Side-chain requirements of a minibinder against a peptidase M15A domain protein

A surface that mixes nonpolar and charged groups poses a double problem: a binder must cover the nonpolar part without stranding nearby charges away from water. The site studied here was such a surface, on a peptidase M15A C-terminal domain-containing protein from an unclassified member of Candidatus Gastranaerophilales. All structures and all changes in binding were computational predictions, and none was measured.

Target sequence, possibly a single domain of the protein: MTHPTVTIENFTIETELQCRCGCKRYNFDNEYLIRLQAFRYLLNKGLTVTSGGRCVKHNKAVGGVDTSCHQCETKKATACDVTNGNCEEIYKKACASGLFNEVIWYVKRNIVHLGLDRNQRGNFFQINK

Starting minibinder, 86 residues: MKEYNLYGFKFTKEDLKYLYILIKTVLKLADVVPVEEVIPFLEKFGKNLKNGYSKKDIKFAITLLKELTSKKERKKFYKKIKKIIQ

Folding the sequences together gives this model.
């Protein structure tokens, strides 16, 4: 089924969701955007997106594999890295929500990766110290 | 134990405490995402047995999306539920 990209609130396309390299590419999966918005409402606290979609060039530059859920050039992105100063809460609630199957809390970086990898069986939930 | 009849679904106060955030979330999604996108999301979400919501809960949420067609009606409804569970 082909349909236009949905619009959600509480997240800024130009500064958070689109590729940060300057190419302005914005190519997110609609189900993922709905899940991200649902999580923001479930959390009921602010979230800042530190990394959204990545074009192929930018994804390579930051060390991402080509199949990264952030990659948004050859496929639709299904990941964002987020923070609000309480990543433990974000991590625990994301894991409990059923909204994402790939949740990684990067403790030293103080971010949580919220991913939906449709090629992954089961959940990958990790605290990366 | 009192039951609340909401659009033909019967729930206790304790049921509604559990449902509240799901219902609020779903109804707020309809304010910003076309209902045609929200309903398929709910159907997929309802098939995940680990999310803790029953088929009844998901059917109720879908019914609300079909019955409450304006932002004003949706907000009035989840505020009604919030008052019940307080």
């Amino acid at each position: 089924m082909t349909h236009p990209t949905v619009t959600i609130e509480n997240f800024t396309i130009e500064t958070e969701l689109q590729c940060r390299c300057g190419c302005k590419r914005y190519n997110f999966d609609n189900e993922y955007l709905i899940r991200l918005q649902a999580f923001r409402y479930l959390l009921n606290k602010g979230l800042t997106v530190t990394s959204g979609g990545r074009c192929v060039k930018h994804n390579k530059a930051v060390g991402g594999v080509d199949t990264s859920c952030h990659q948004c050039e050859t496929k639709k992105a299904t990941a964002c890295d987020v923070t609000n100063g309480n990543c433990e809460e974000i991590y625990k609630k994301a894991c409990a929500s059923g909204l994402f199957n790939e949740v990684i809390w990067y403790v030293k970086r103080n971010i949580v990766h919220l991913g939906l990898d449709r090629n992954q069986r089961g959940n990958f939930f990790q605290i990366n110290k | 134990m009192k039951e609340y009849n909401l659009y033909g679904f019967k729930f206790t106060k304790e049921d509604l405490k559990y449902l509240y955030i799901l219902i609020k979330t779903v109804l707020k999604l309809a304010d910003v995402v076309p209902v045609e996108e929200v309903i398929p999301f709910l159907e997929k979400f309802g098939k995940n047995l680990k999310n803790g919501y029953s088929k009844k809960d998901i059917k109720f949420a879908i019914t609300l999306l079909k019955e409450l067609t304006s932002k004003k009606e949706r907000k009035k409804f989840y505020k009604k539920i919030k008052k019940i569970i307080q």

At the outset, the binder's first helix lay against a target helix bearing I34, Q37, A38, Y41 and L42. Its second helix reached target H3, E31, R35 and the loop containing G98 and L99. Each candidate carried substitutions in the binder and was compared with the parent sequence, the best design up to that point.

1. The first candidate, K28→L with K44→Q, was disfavored by the calculation. Binder K28 had rested against target Y41, and K44 had formed a salt bridge with target E31. Both positive charges were removed and no reliable pose emerged, so neither substitution could be singled out.

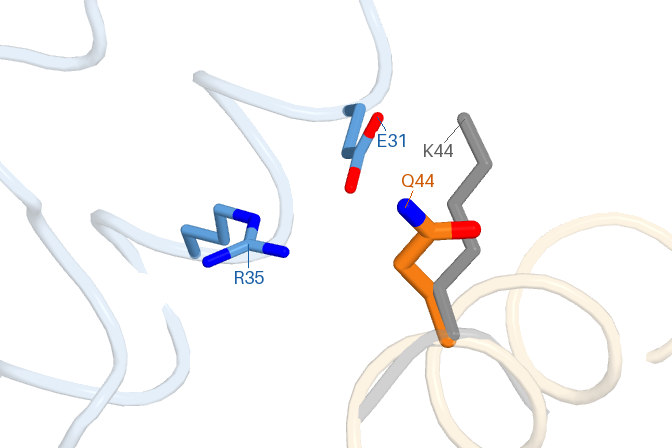
K44→Q near target E31 and R35, overlaid on the parent pose, with the old side chain gray, the new one orange and target residues blue. In every panel, a dashed line is a polar contact in that particular model; the text follows the consensus of the predictions, so the two can differ.

2. With T25→W, L29→Y, V32→L and E37→I, computed binding fell steeply. Binder T25 and L29 had both covered target A38 and Y41, where large rings may have lacked room. Isoleucine also could not supply the hydrogen bond from binder E37 to target H3. The complex could not be modelled with confidence.

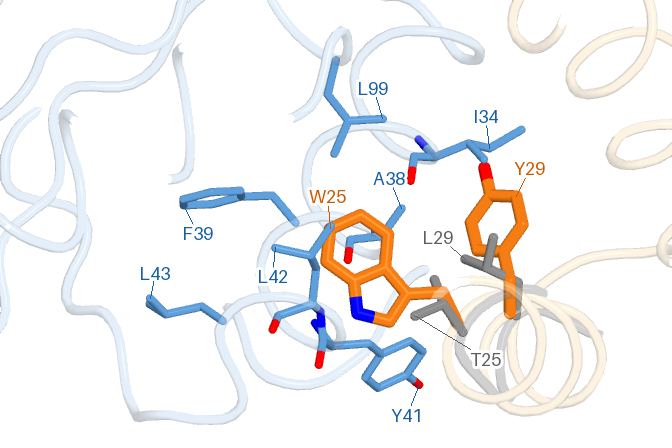
L29→Y and T25→W overlaid on the parent pose, near target I34, A38, Y41 and L42.

3. The predicted effect of T25→R and K28→F was strongly negative. Both original residues had touched target Y41, and the candidate's placement was uncertain. Arginine may have been too long and too polar for the surface around target A38, although the phenylalanine could equally have been responsible.

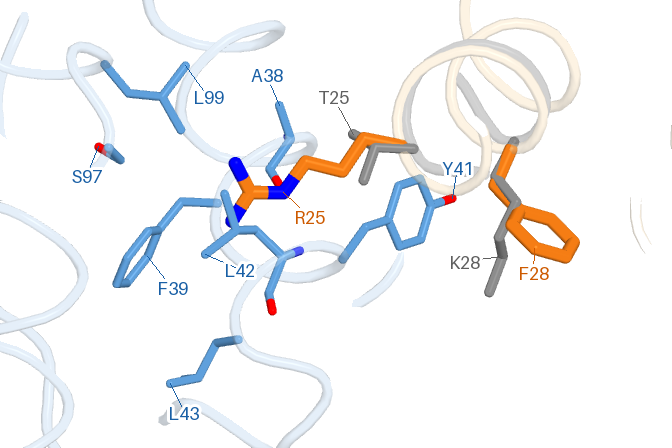
T25→R and K28→F overlaid on the parent pose, near target A38, Y41 and L42.

4. N5→D, I21→E, T25→I and L29→I together raised computed binding greatly. Binder I25 kept the threonine's contacts with target A38 and Y41 and added L42, which binder E21 now only grazed. Replacing a hydroxyl with hydrocarbon plausibly suited this nonpolar patch, though no substitution was isolated. Binder I29 lost target I34 and Q37, binder V32 gained target I8, and position 5 stayed without a lasting contact. This candidate became the parent sequence.

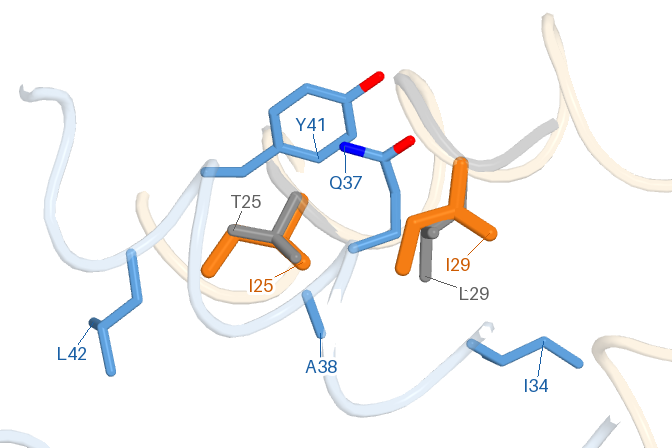
L29→I and T25→I with target I34, Q37, A38, Y41 and L42.

5. The calculation heavily disfavored I25→W, K28→Y, V33→Y and E37→Q. No dependable pose remained. Three aromatic rings had been introduced along the edge facing target V6, I34, A38 and Y41, which may have kept the surfaces apart. The binder's acidic partner for target H3 had also become a neutral amide.

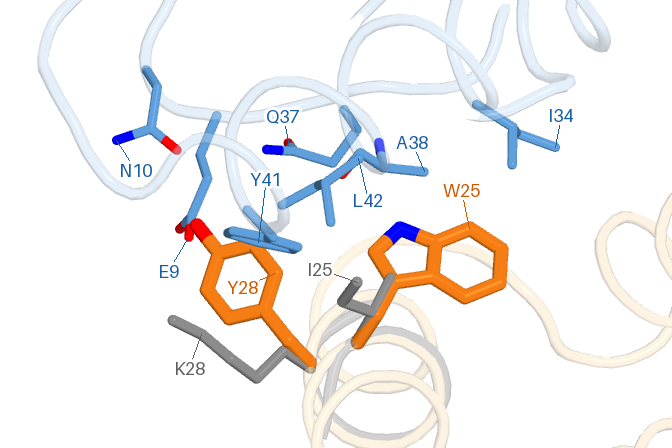
I25→W and K28→Y overlaid on the parent pose, near target A38, Y41 and L42.

6. Computed binding dropped sharply for I29→L with V32→Q, and the binding geometry became uncertain. Leucine had already occupied position 29 in the starting complex, so suspicion fell more on the glutamine. It placed a longer, polar side chain where binder V32 had nestled against target I8 and E9.

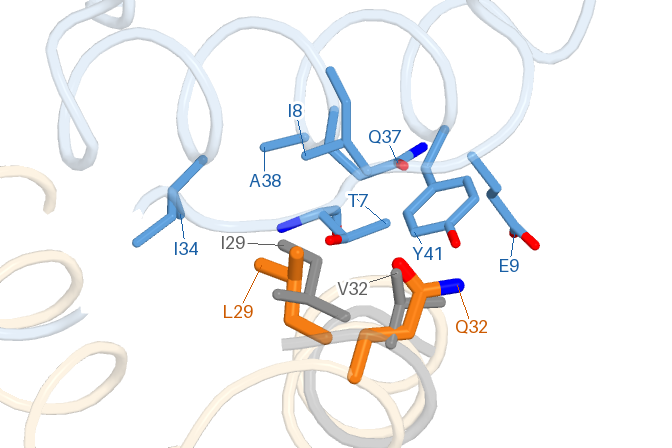
V32→Q and I29→L with target I8, E9, I34, A38 and Y41.

7. K28→L, V32→Y, V38→Q and N48→L had a large negative predicted effect. Binder V38 and N48 had only brushed target I34 and G98, respectively, whereas K28 and V32 had held steadier contacts with target Y41, I8 and E9. Disturbing the latter pair might explain the outcome, but no trustworthy pose was available to confirm it.

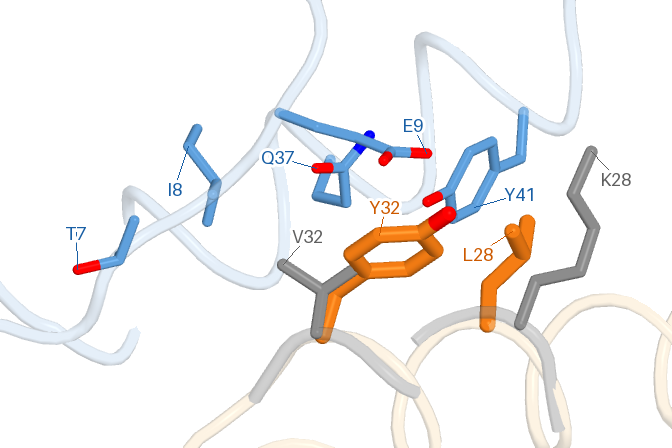
V32→Y and K28→L overlaid on the parent pose, near target I8, E9 and Y41.

8. K44→N with K50→E was strongly favored by the calculation. Binder K44 had paired with target E31 but also lay near the like charge of target R118. Asparagine sat against E31 and hydrogen-bonded to it without that repulsion. Binder E50 formed a hydrogen bond to target N123, where lysine had made no lasting contact, and binder F41 gained target E31. Either substitution could have driven the gain, and both entered the parent sequence.

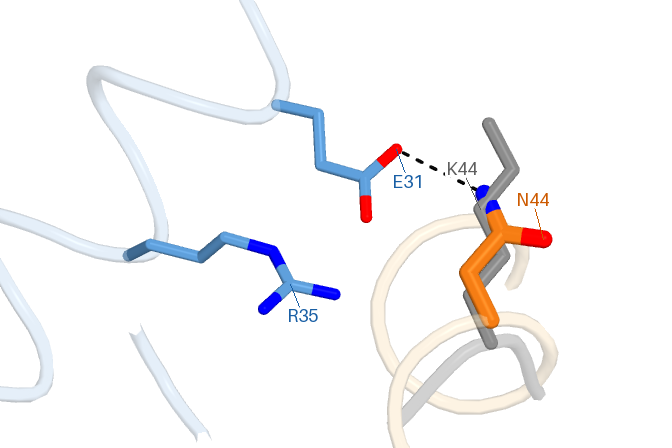
K44→N with target E31 and R35.

9. For K28→I, I29→F, V32→Y and E37→S, computed binding went far down, with no credible pose. Binder I29 had fitted against target I34, A38 and Y41, and V32 against target I8 and E9, so the new rings may have crowded both spots. Serine was probably too short to reach target H3 as glutamate had.

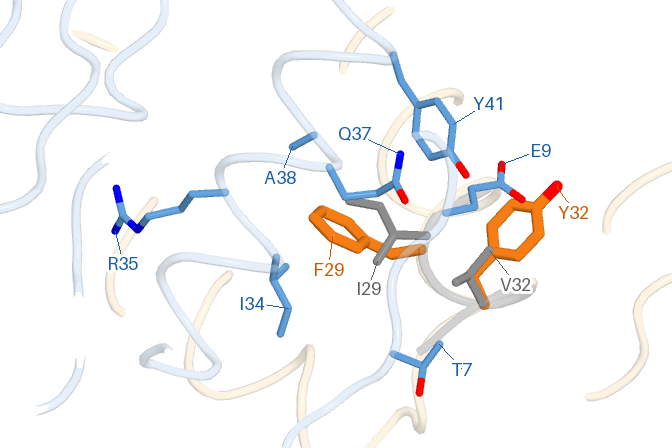
I29→F and V32→Y overlaid on the parent pose, near target E9, I34, A38 and Y41.

10. The pair V38→L and N44→L was markedly disfavored in the calculation. Binder V38 had hardly met target I34, but N44 had hydrogen-bonded to target E31. A leucine side chain cannot donate such a bond and may have left that carboxylate poorly solvated. The candidate's position remained unresolved.

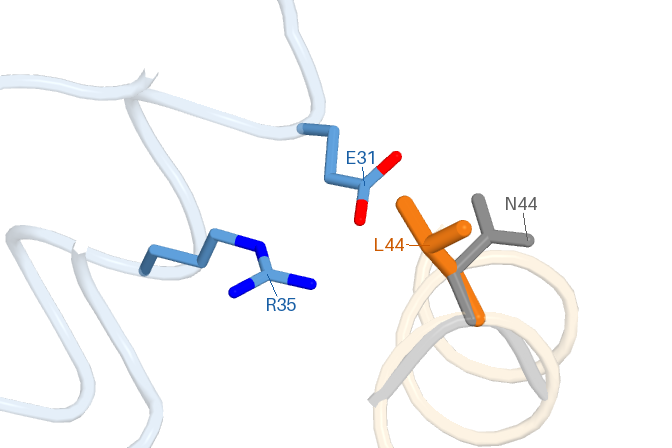
N44→L overlaid on the parent pose, near target E31 and R35.

11. I25→V with F41→W lowered computed binding substantially. Binder F41 had sat among target E31, I34, R35 and L99, a space that may not have admitted the larger indole. Valine, meanwhile, offered less reach toward target L42 than isoleucine. Without a reliable structure, the two explanations could not be separated.

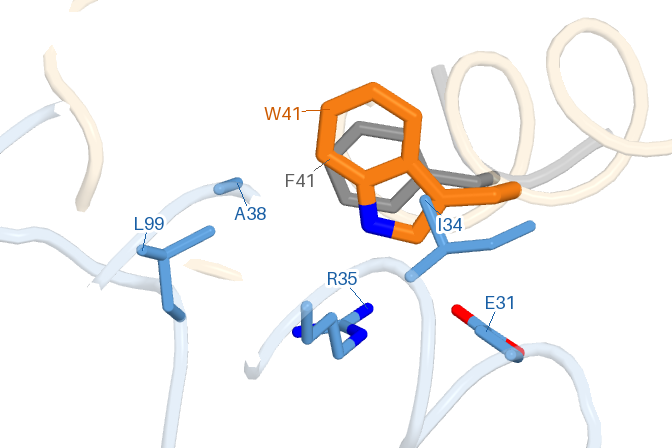
F41→W with target E31, I34, R35, A38 and L99.

12. I29→L with N44→K left computed binding essentially unchanged. Binder L29 added target Q37 to the isoleucine's contacts, while K44 recovered both its salt bridge to target E31 and its proximity to target R118. Binder V33, E37 and F41 lost close contact with target V6, H3 and E31, respectively. Gains and losses may have cancelled, or both substitutions may have mattered little. The parent sequence was retained.

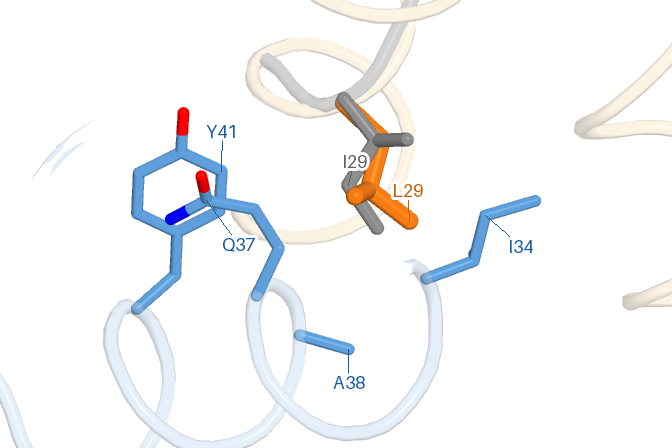
I29→L with target I34, Q37, A38 and Y41.

13. The predicted effect of V32→Y and V33→F was severely negative. These adjacent binder valines had lain against target I8 and E9, and target V6 and I34, respectively. No convincing pose was found with rings in their place, suggesting that the end of the binder's first helix had little room for added bulk.

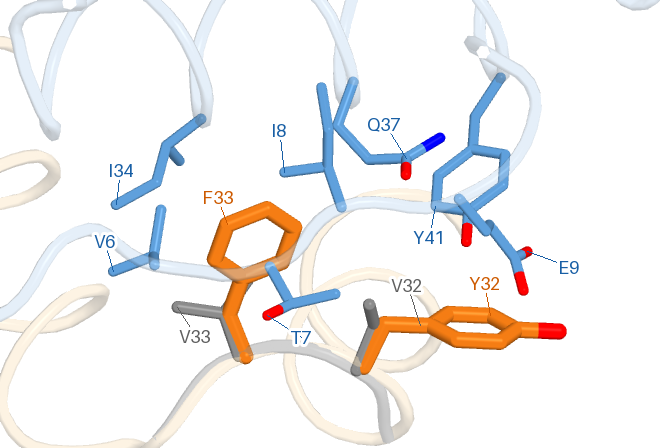
V32→Y and V33→F overlaid on the parent pose, near target V6, I8, E9 and I34.

14. Combining I29→L, V32→S, E37→F and F45→L sent computed binding well down. Serine offered less nonpolar surface to target I8, phenylalanine could not hydrogen-bond to target H3, and leucine replaced the ring that had covered target G98 and L99. Any of these might account for the poorly defined complex.

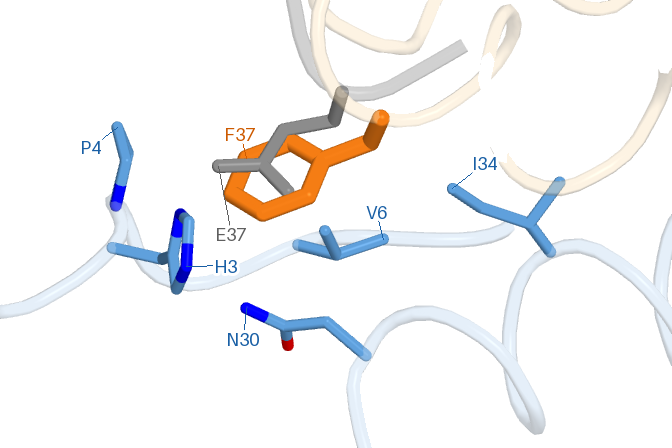
E37→F with target H3, V6 and I34.

15. E37→Q and F45→Y were strongly disfavored by the calculation. Although both were conservative, no secure placement was obtained. The binder's bond to target H3 may have depended on a carboxylate, or the added hydroxyl may have fitted badly against target G98 and L99.

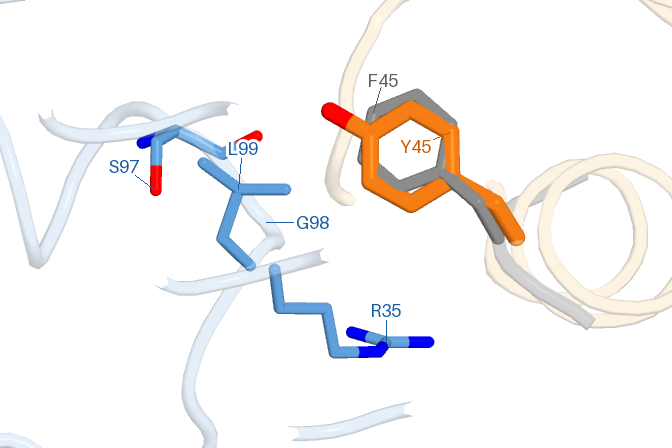
F45→Y overlaid on the parent pose, near target S97, G98 and L99.

16. V33→G with N51→Y produced a large fall in computed binding and an uncertain pose. Glycine removed the side chain that had touched target V6 and I34, and probably loosened the binder's loop. Tyrosine added bulk where binder N51 had only skimmed target S97 and G98.

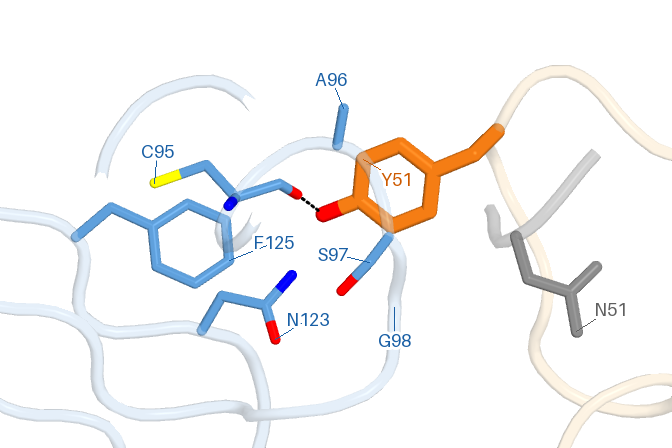
N51→Y with target S97, G98 and N123.

17. With Y18→D and I29→L, computed binding went up. Binder L29 again reached target Q37 in addition to I34, A38 and Y41, perhaps because leucine branches farther from the backbone than isoleucine. Neither residue at position 18 made a lasting target contact, so any contribution from aspartate was not explained by contacts. Both substitutions passed into the parent sequence.

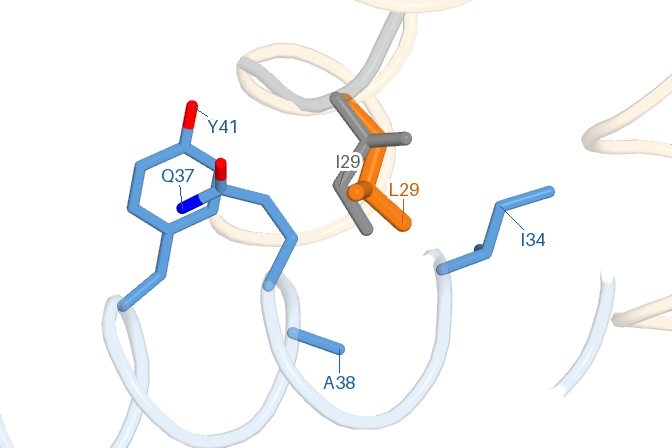
I29→L with target I34, Q37, A38 and Y41.

18. E21→K, V32→I, E37→S and N44→S had a strongly negative predicted effect. The binder shifted, and none of the four new residues held a steady contact. The hydrogen bonds to target H3 and E31 disappeared, as did the contacts of binder V33 with target V6 and I34 and of binder F41 with target E31. Shortening both polar side chains may have allowed the slippage.

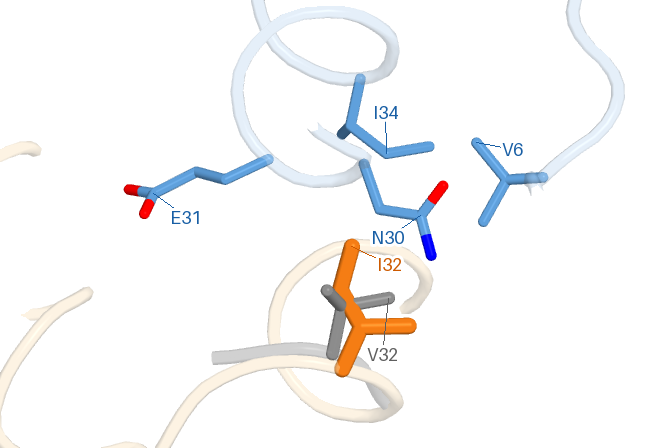
V32→I near target V6, N30, E31 and I34, with the old binder overlaid on the new pose.

Candidate 17 was the best design overall, with a confidently modelled interface and much stronger predicted binding than the start. It retained N5→D, Y18→D, I21→E, T25→I, K44→N and K50→E, while position 29 had returned to leucine.

Final sequence: MKEYDLYGFKFTKEDLKDLYELIKIVLKLADVVPVEEVIPFLENFGKNLENGYSKKDIKFAITLLKELTSKKERKKFYKKIKKIIQ

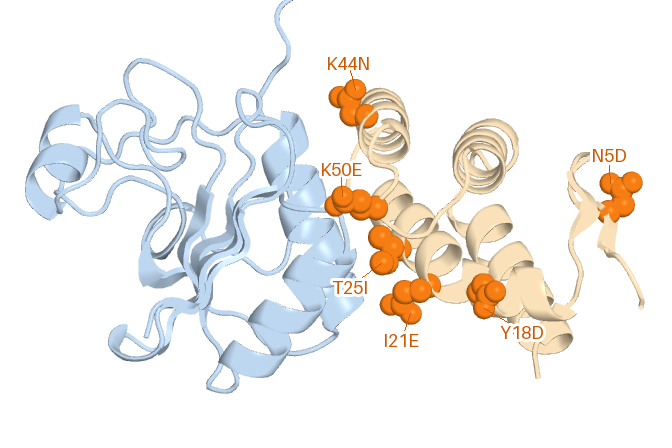
The final complex, with the target pale blue, the binder pale orange and side chains that differ from the start as orange spheres.

The predictions favored medium-sized aliphatic residues against the target helix: binder I25 over target A38 and L42, and binder L29 across target I34, Q37, A38 and Y41, with binder K28 beside Y41. They favored compact valines at binder positions 32 and 33, facing target V6, I8, E9 and I34. Phenylalanines at binder positions 41 and 45 covered the stretch from target E31 and R35 to G98 and L99.

Around this core, the preferred design placed hydrogen-bonding residues: E37 for target H3, N44 for target E31, N48 for the backbone of target G98, and E50 for target N123. Lysine at position 44 was also tolerated alongside L29. Because substitutions were always made in groups, these preferences remain inferences. On that basis, the predictions argued against aromatic rings at binder positions 25, 28, 29, 32 and 33, against enlarging either phenylalanine, and against replacing V32 or E37.